# A minibinder's strand and helix against a DUF6908 protein

The starting design was a 73-residue minibinder that rested one strand and one helix against its target, a DUF6908 domain-containing protein from Chitinophagaceae.

Target sequence: MEKLDEKATRIFAQLLEKLKESDRLRITNEGFMPLVMELVDTNITTPKGSADLYSLAHYYSQNGDAMRDPEMCFLVIDSRTTPEDYSGLQIYPTYFLMDGMGVEQNSIVIHEKRIIGCIIQVQRDHAIFSNQWLSNIAEQGFLQQPGHSDDAGNKKQ

Starting binder sequence: QLLRVDVEQGKKRFAPDLLFDGEISELTEEELKHIIYTLIMSKLPDADIRQEDLIVHGLTVTVGDIVVNIEIL

Backbone model:
């Protein structure tokens, strides 16, 4: 399994910091599609430890429908003792979706909260793409925008 | 365990590698169908198939005009 590079890992970590204890983070940035991060699942068993699953997506509207361009999912294994210790943060892309092109790919196969396979060439392509995508997100100024955090369609207790 | 998964549909042929933690004999038929279906759809996204239609015969999986042969490396 290919993990995100050091630069992309640091960028993802900053998005996680904006998300904090919420299930959903939305960042708007003038001139760009809004960016949404969501906690999708927790306590996924991997050979490298327990992971949480996050989605990251750009959205646009087409005829009143929310369209993802793209959405990716990431397994996050966080062994950091301090937030600055990025070497303790391991992030693996698992999924790619582009609604407008009808493309959906799972590169790491998860079944009943366990990894049961990795399609190596597809997963490598997802790592290459997500390294560049996260770099673009940072260059476009998303990390400097105020985010809006809430629970993904659920109310607080 | 490293597997080479040879996928053939007509003249189209792909041989992606699948990394599996453990041995393929440890998978249930449902789990094997899920992995192979996922792999087919990653390479042949336009295939008109459903996961339940996969037929498993040892290391060969078939559905419609698609033939998948699994090689343990």
């Amino acid at each position: 399994m290919e993990k995100l590079d050091e630069k992309a890992t640091r960028i993802f970590a900053q998005l996680l910091e904006k998300l904090k204890e919420s299930d959903r983070l939305r960042i708007t940035n003038e001139g760009f599609m809004p960016l949404v991060m969501e906690l999708v699942d927790t306590n996924i068993t991997t050979p490298k430890g327990s992971a949480d699953l996050y989605s990251l997506a750009h959205y646009y509207s087409q005829n009143g429908d929310a369209m993802r361009d793209p959405e990716m999912c990431f397994l996050v294994i966080d062994s950091r003792t301090t937030p600055e210790d990025y070497s303790g943060l391991q992030i693996y892309p698992t999924y790619f979706l582009m609604d407008g092109m009808g493309v959906e790919q799972n590169s790491i196969v998860i079944h009943e909260k366990r990894i049961i396979g990795c399609i190596i060439q597809v997963q490598r392509d997802h790592a290459i793409f997500s390294n560049q995508w996260l770099s673009n997100i940072a260059e476009q100024g998303f990390l400097q925008q105020p985010g809006h955090s809430d629970d993904a369609g659920n109310k607080k207790q | 365990q490293l597997l080479r998964v040879d996928v053939e549909q007509g003249k189209k042929r792909f041989a992606p590698d699948l990394l599996f933690d453990g041995e393929i004999s440890e998978l249930t038929e449902e789990e094997l169908k899920h992995i192979i279906y996922t792999l087919i759809m990653s390479k042949l996204p336009d295939a008109d198939i459903r996961q339940e239609d996969l037929i498993v015969h040892g290391l060969t999986v078939t559905v419609g005009d698609i033939v998948v042969n699994i090689e343990i490396l």

The binder's third strand ran alongside the target, with D17 and L19 making backbone hydrogen bonds to target I120 and C118. Its first helix laid E31, H34, I35, T38 and L39 across the target's strands. All structures and binding effects described here were computed, not measured.

## The two ends of the helix face

The first design made the mutation E31S, replacing a glutamate that lay against target H111. This was expected to lower affinity, and the start remained the running best. The serine variant could not be placed on the target with confidence, so its contacts offered no explanation.

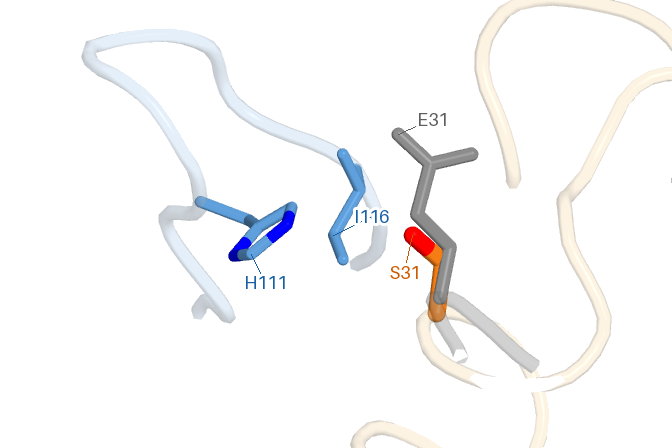
E31S beside target H111 and I116, with the old side chain in gray, the new one in orange and target residues in blue. In every panel, a dashed line is a polar contact in that particular model; the text counts only contacts that most of the models share.

At the other end, S42I replaced a serine that only grazed target Q105, I119 and V122. Predicted binding was greatly improved, and this design became the running best. The isoleucine settled against Q105 and V122, probably filling space that serine had left open. Binder L18, E31 and H34 also gained contacts with target I119, I116 and V109, respectively.

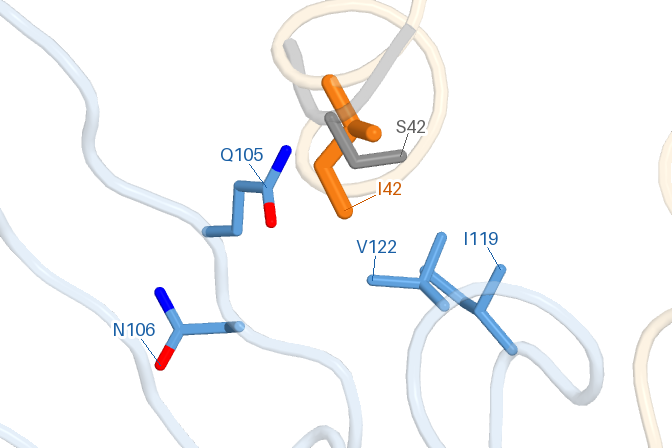
S42I with target Q105, N106, I119 and V122.

## The paired strand

L19E changed a leucine that hydrogen-bonded through its backbone to target C118 and leaned on I120. The result was an improvement in modelled binding, and the mutation was carried forward with S42I. Glutamate made the same contacts, so they did not explain the gain. One possibility is that the position is partly exposed to water and suits a polar side chain.

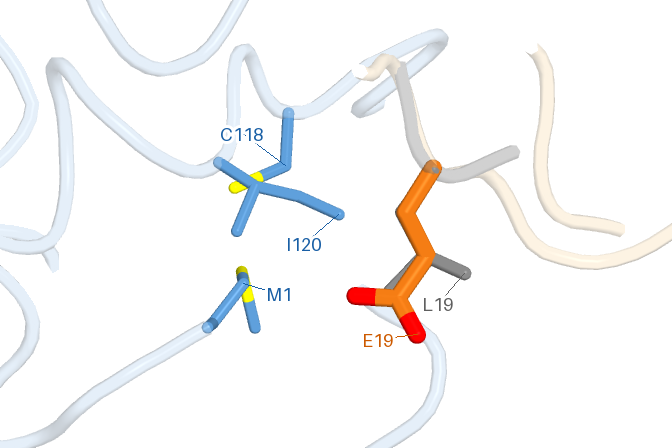
L19E with target M1, C118 and I120.

## Along the helix

E31I removed a glutamate that, in the running best, touched target H111 and I116 and formed a salt bridge with R114. The mutation was expected to lower affinity sharply and was dropped. Isoleucine kept only the I116 contact, perhaps because it was too short to reach H111. The strand's contacts shifted too: binder D21 gained backbone hydrogen bonds to target R114 and I116, while L18 left target G117 and C118.

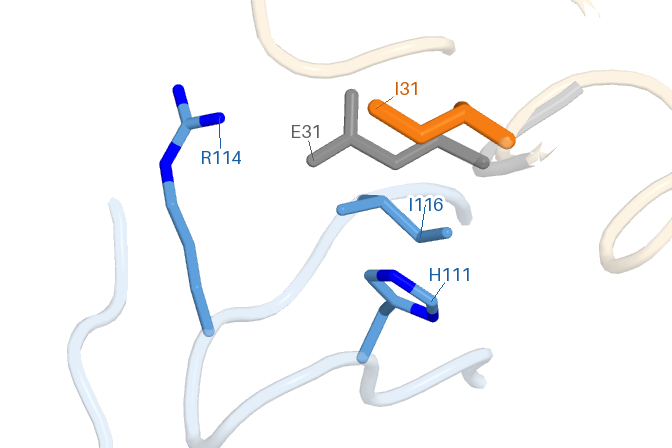
E31I with target H111, R114 and I116.

L39I swapped the leucine resting on target I119 for its isomer. Computed binding improved, and the running best now carried S42I, L19E and L39I. The new residue still sat on I119, while binder L18 lost its contact there. Isoleucine branches closer to the backbone and may have fitted more neatly, though the contacts alone gave no clear reason.

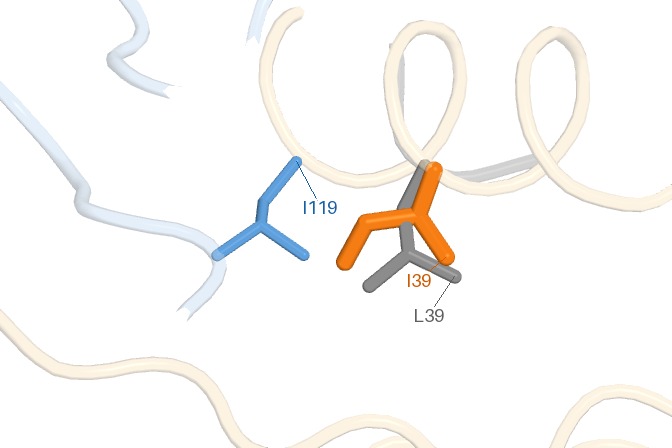
L39I with target I119.

T38Y put an aromatic ring in place of a small threonine that touched target N106 and V109. What followed was a steep decline in predicted binding, so threonine stayed. Tyrosine reached the same two residues, but binder H34, one turn away, lost its hold on target V109 and H111. The extra bulk probably disturbed the seating of the helix.

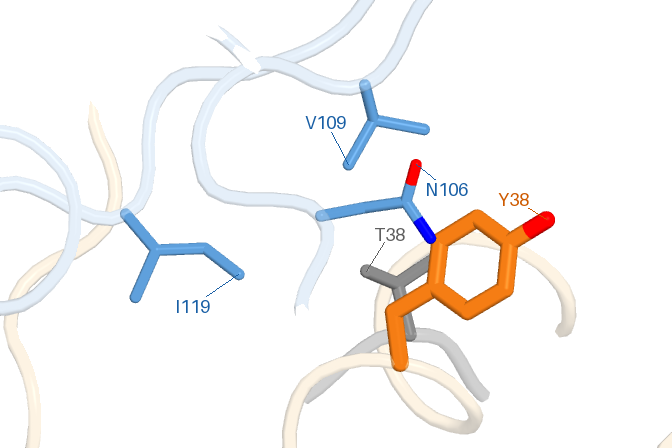
T38Y with target N106, V109 and I119.

I42Q exchanged the isoleucine lying on target Q105 and V122 for a polar side chain. The mutation was expected to weaken binding and was not kept. Glutamine still touched Q105 and added a hydrogen bond to the backbone of target N106, but it lost V122. Binder I35 and T38 also lost contact with target V109 and N106, respectively. Nonpolar packing seemed to be worth more here than the added hydrogen bond.

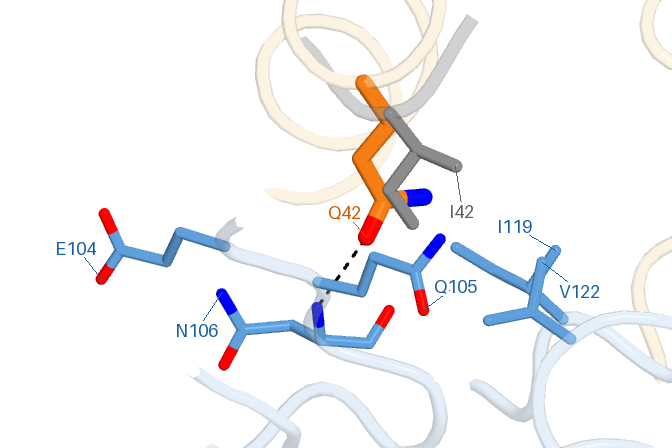
I42Q with target E104, Q105, N106, I119 and V122.

## Around target C118 to Q121

E19Q removed the charge from the binder residue that paired with target C118 and touched I120. Predicted binding was preserved, and the running best kept its glutamate. Glutamine made both contacts, suggesting that the earlier gain at this position had not depended on a negative charge.

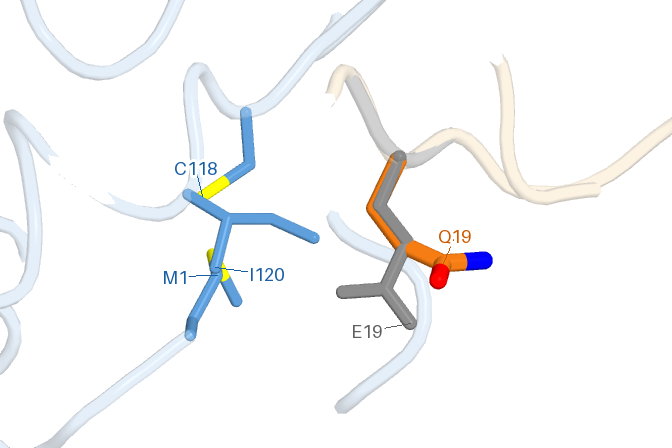
E19Q with target M1, C118 and I120.

E19N replaced that same glutamate beside target C118 and I120 with a residue both neutral and shorter. It brought no real shift in modelled binding and was not adopted. The backbone bond and the I120 contact survived, so the full length of glutamate appeared unnecessary.

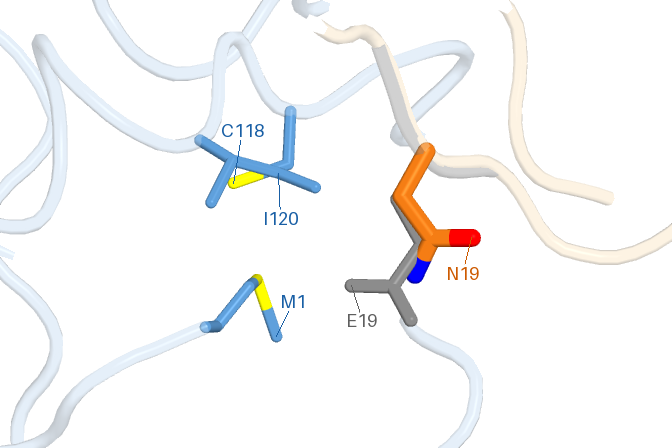
E19N with target M1, C118 and I120.

D17I altered an aspartate that lay against target I120 and Q121, with backbone hydrogen bonds to both and a further hydrogen bond to Q121. The mutation was expected to leave affinity about intact, and the running best was unchanged. Isoleucine gave up that further bond but kept the rest, which suggested that the backbone did much of the work here.

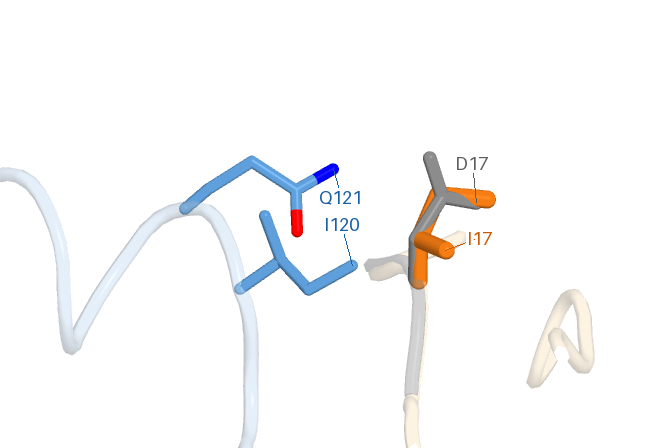
D17I with target I120 and Q121.

On the helix, I39F enlarged the binder residue sitting on target I119. Predicted binding was severely impaired, and isoleucine stayed. Phenylalanine still touched I119, but the strand pairing changed: binder D17 lost its backbone bond to target I120, and E19 formed backbone bonds to I120 and Q121. The ring may have pushed the strand out of its previous alignment.

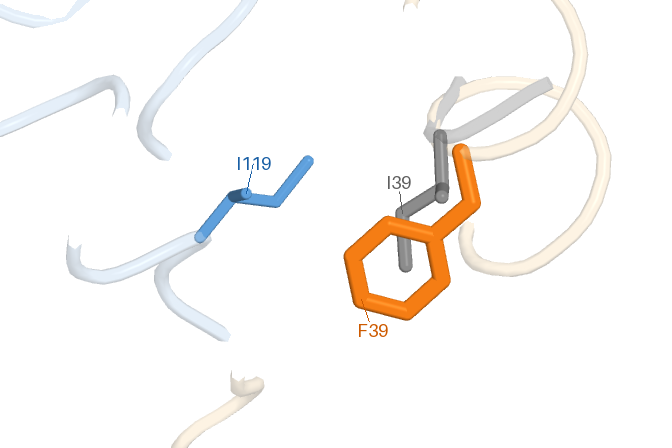
I39F with target I119.

E19D shortened the glutamate next to target C118 and I120 while retaining its charge. Computed binding hardly shifted, so the running best stood. Aspartate held the same contacts. With four polar residues performing alike and leucine trailing, polarity looked more relevant than length or charge.

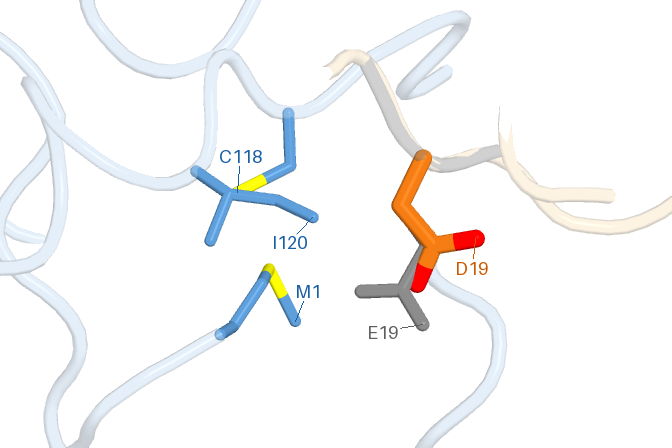
E19D with target M1, C118 and I120.

## The helix beside target H111

E31Y placed a tyrosine where glutamate had touched target H111 and I116 and paired with the charge of R114. This was expected to leave affinity much as it was, and it was not carried forward. Tyrosine lost the salt bridge but kept both packing contacts, and neighboring binder E30 gained a hydrogen bond to H111. Set beside the serine and isoleucine designs, this suggested that reaching H111 mattered more than the salt bridge, although E30 may have compensated.

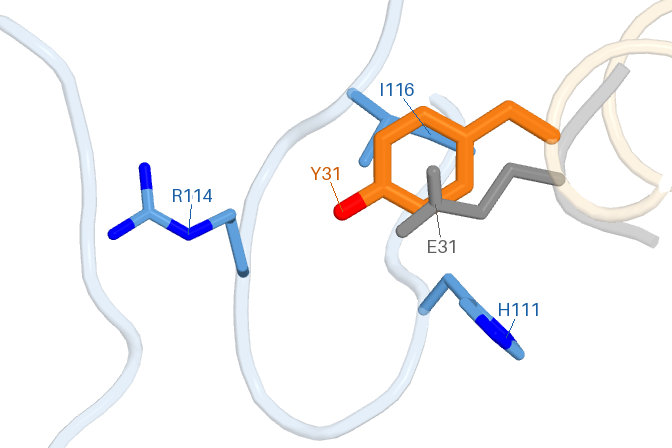
E31Y with target H111, R114 and I116.

H34K replaced a histidine that lay on target V109 and H111 and hydrogen-bonded to the latter. Modelled binding was maintained, and the running best kept histidine. Lysine covered the same two residues and bonded to the backbone of target I110 instead, apparently an even trade.

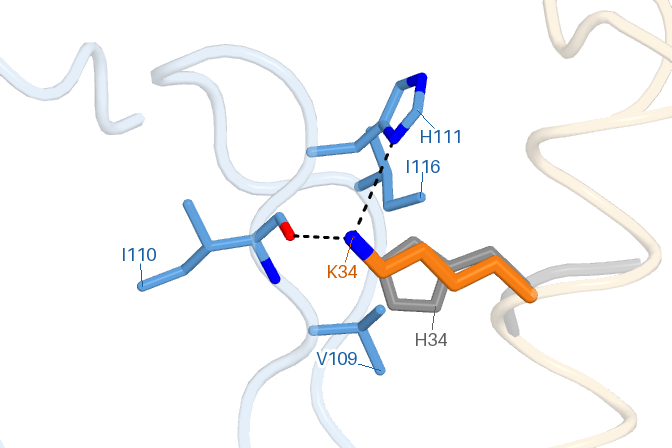
H34K with target V109, I110, H111 and I116.

## The loop before the strand

P16V changed a loop proline that only brushed target I119 and Q121. It produced no appreciable change in predicted binding, and proline stayed. Valine made fuller contact with I119, but extra packing from this loop seemed to add little.

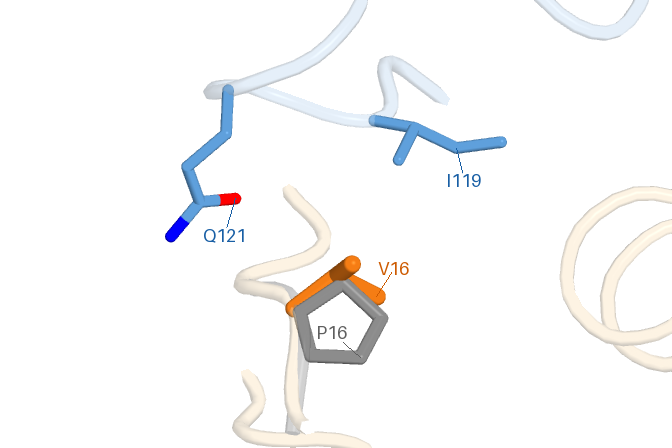
P16V with target I119 and Q121.

## The middle of the helix face

I35F introduced a ring where isoleucine nestled against target V109 and I116. The mutation was expected to reduce affinity greatly and was set aside. Phenylalanine touched V109 and G117 instead, and binder D17 lost its backbone bond to target I120 along with contacts to Q121. As at position 39, a bulky helix residue appeared to upset the strand pairing.

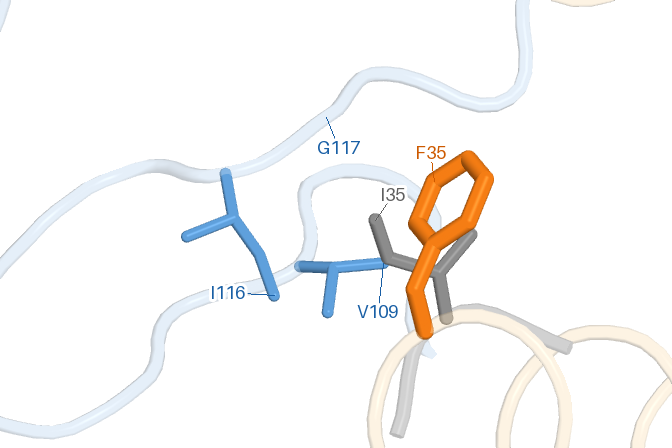
I35F with target V109, I116 and G117.

I35W put a still larger ring in place of the same isoleucine on target V109 and I116. Predicted binding was badly impaired, leaving the running best unchanged. No reliable bound arrangement emerged, so crowding was only an inference, though one consistent with the phenylalanine design.

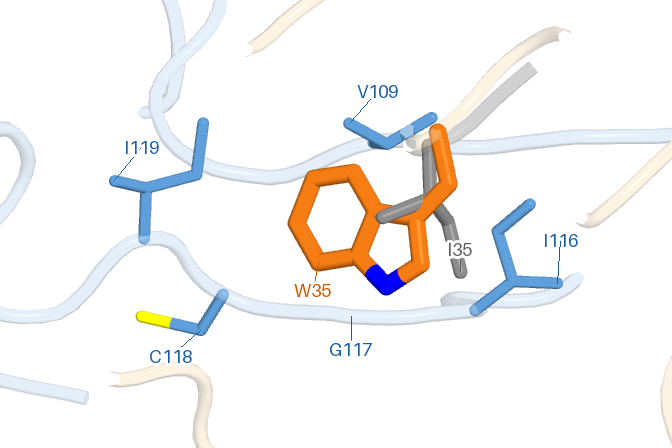
I35W with target V109, I116, G117, C118 and I119.

## The whole interface

The best design overall combined L19E, L39I and S42I, and it was predicted to bind far better than the start.

Its sequence: QLLRVDVEQGKKRFAPDLEFDGEISELTEEELKHIIYTIIMIKLPDADIRQEDLIVHGLTVTVGDIVVNIEIL

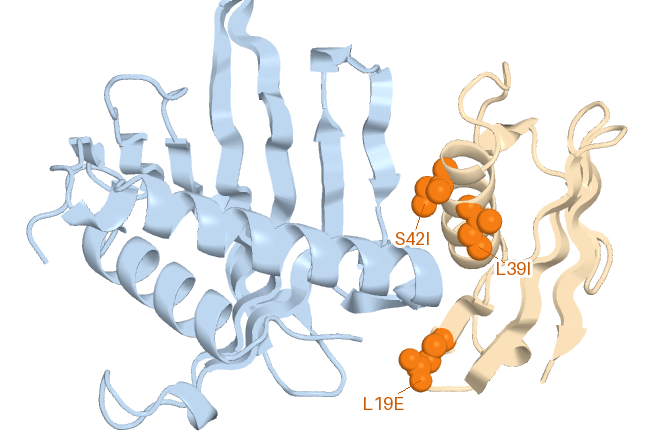
The whole final complex, with the target in pale blue, the binder in pale orange and side chains that differ from the start as orange spheres.

The predictions favored a binder strand whose backbone paired with target I120 and C118 through positions 17 and 19. Position 17 accepted aspartate or isoleucine, while position 19 did best with a polar side chain, charged or neutral. Near target H111, they favored helix residues long enough to reach it: glutamate or tyrosine at 31, and histidine or lysine at 34.

Along the rest of the helix, the preference was for compact, branched side chains: isoleucine at 35 against target V109 and I116, threonine at 38 against N106 and V109, isoleucine at 39 on I119, and isoleucine at 42 against Q105 and V122. The choices to avoid, by these predictions, were serine or isoleucine at 31, serine or glutamine at 42, and aromatic rings at 35, 38 or 39.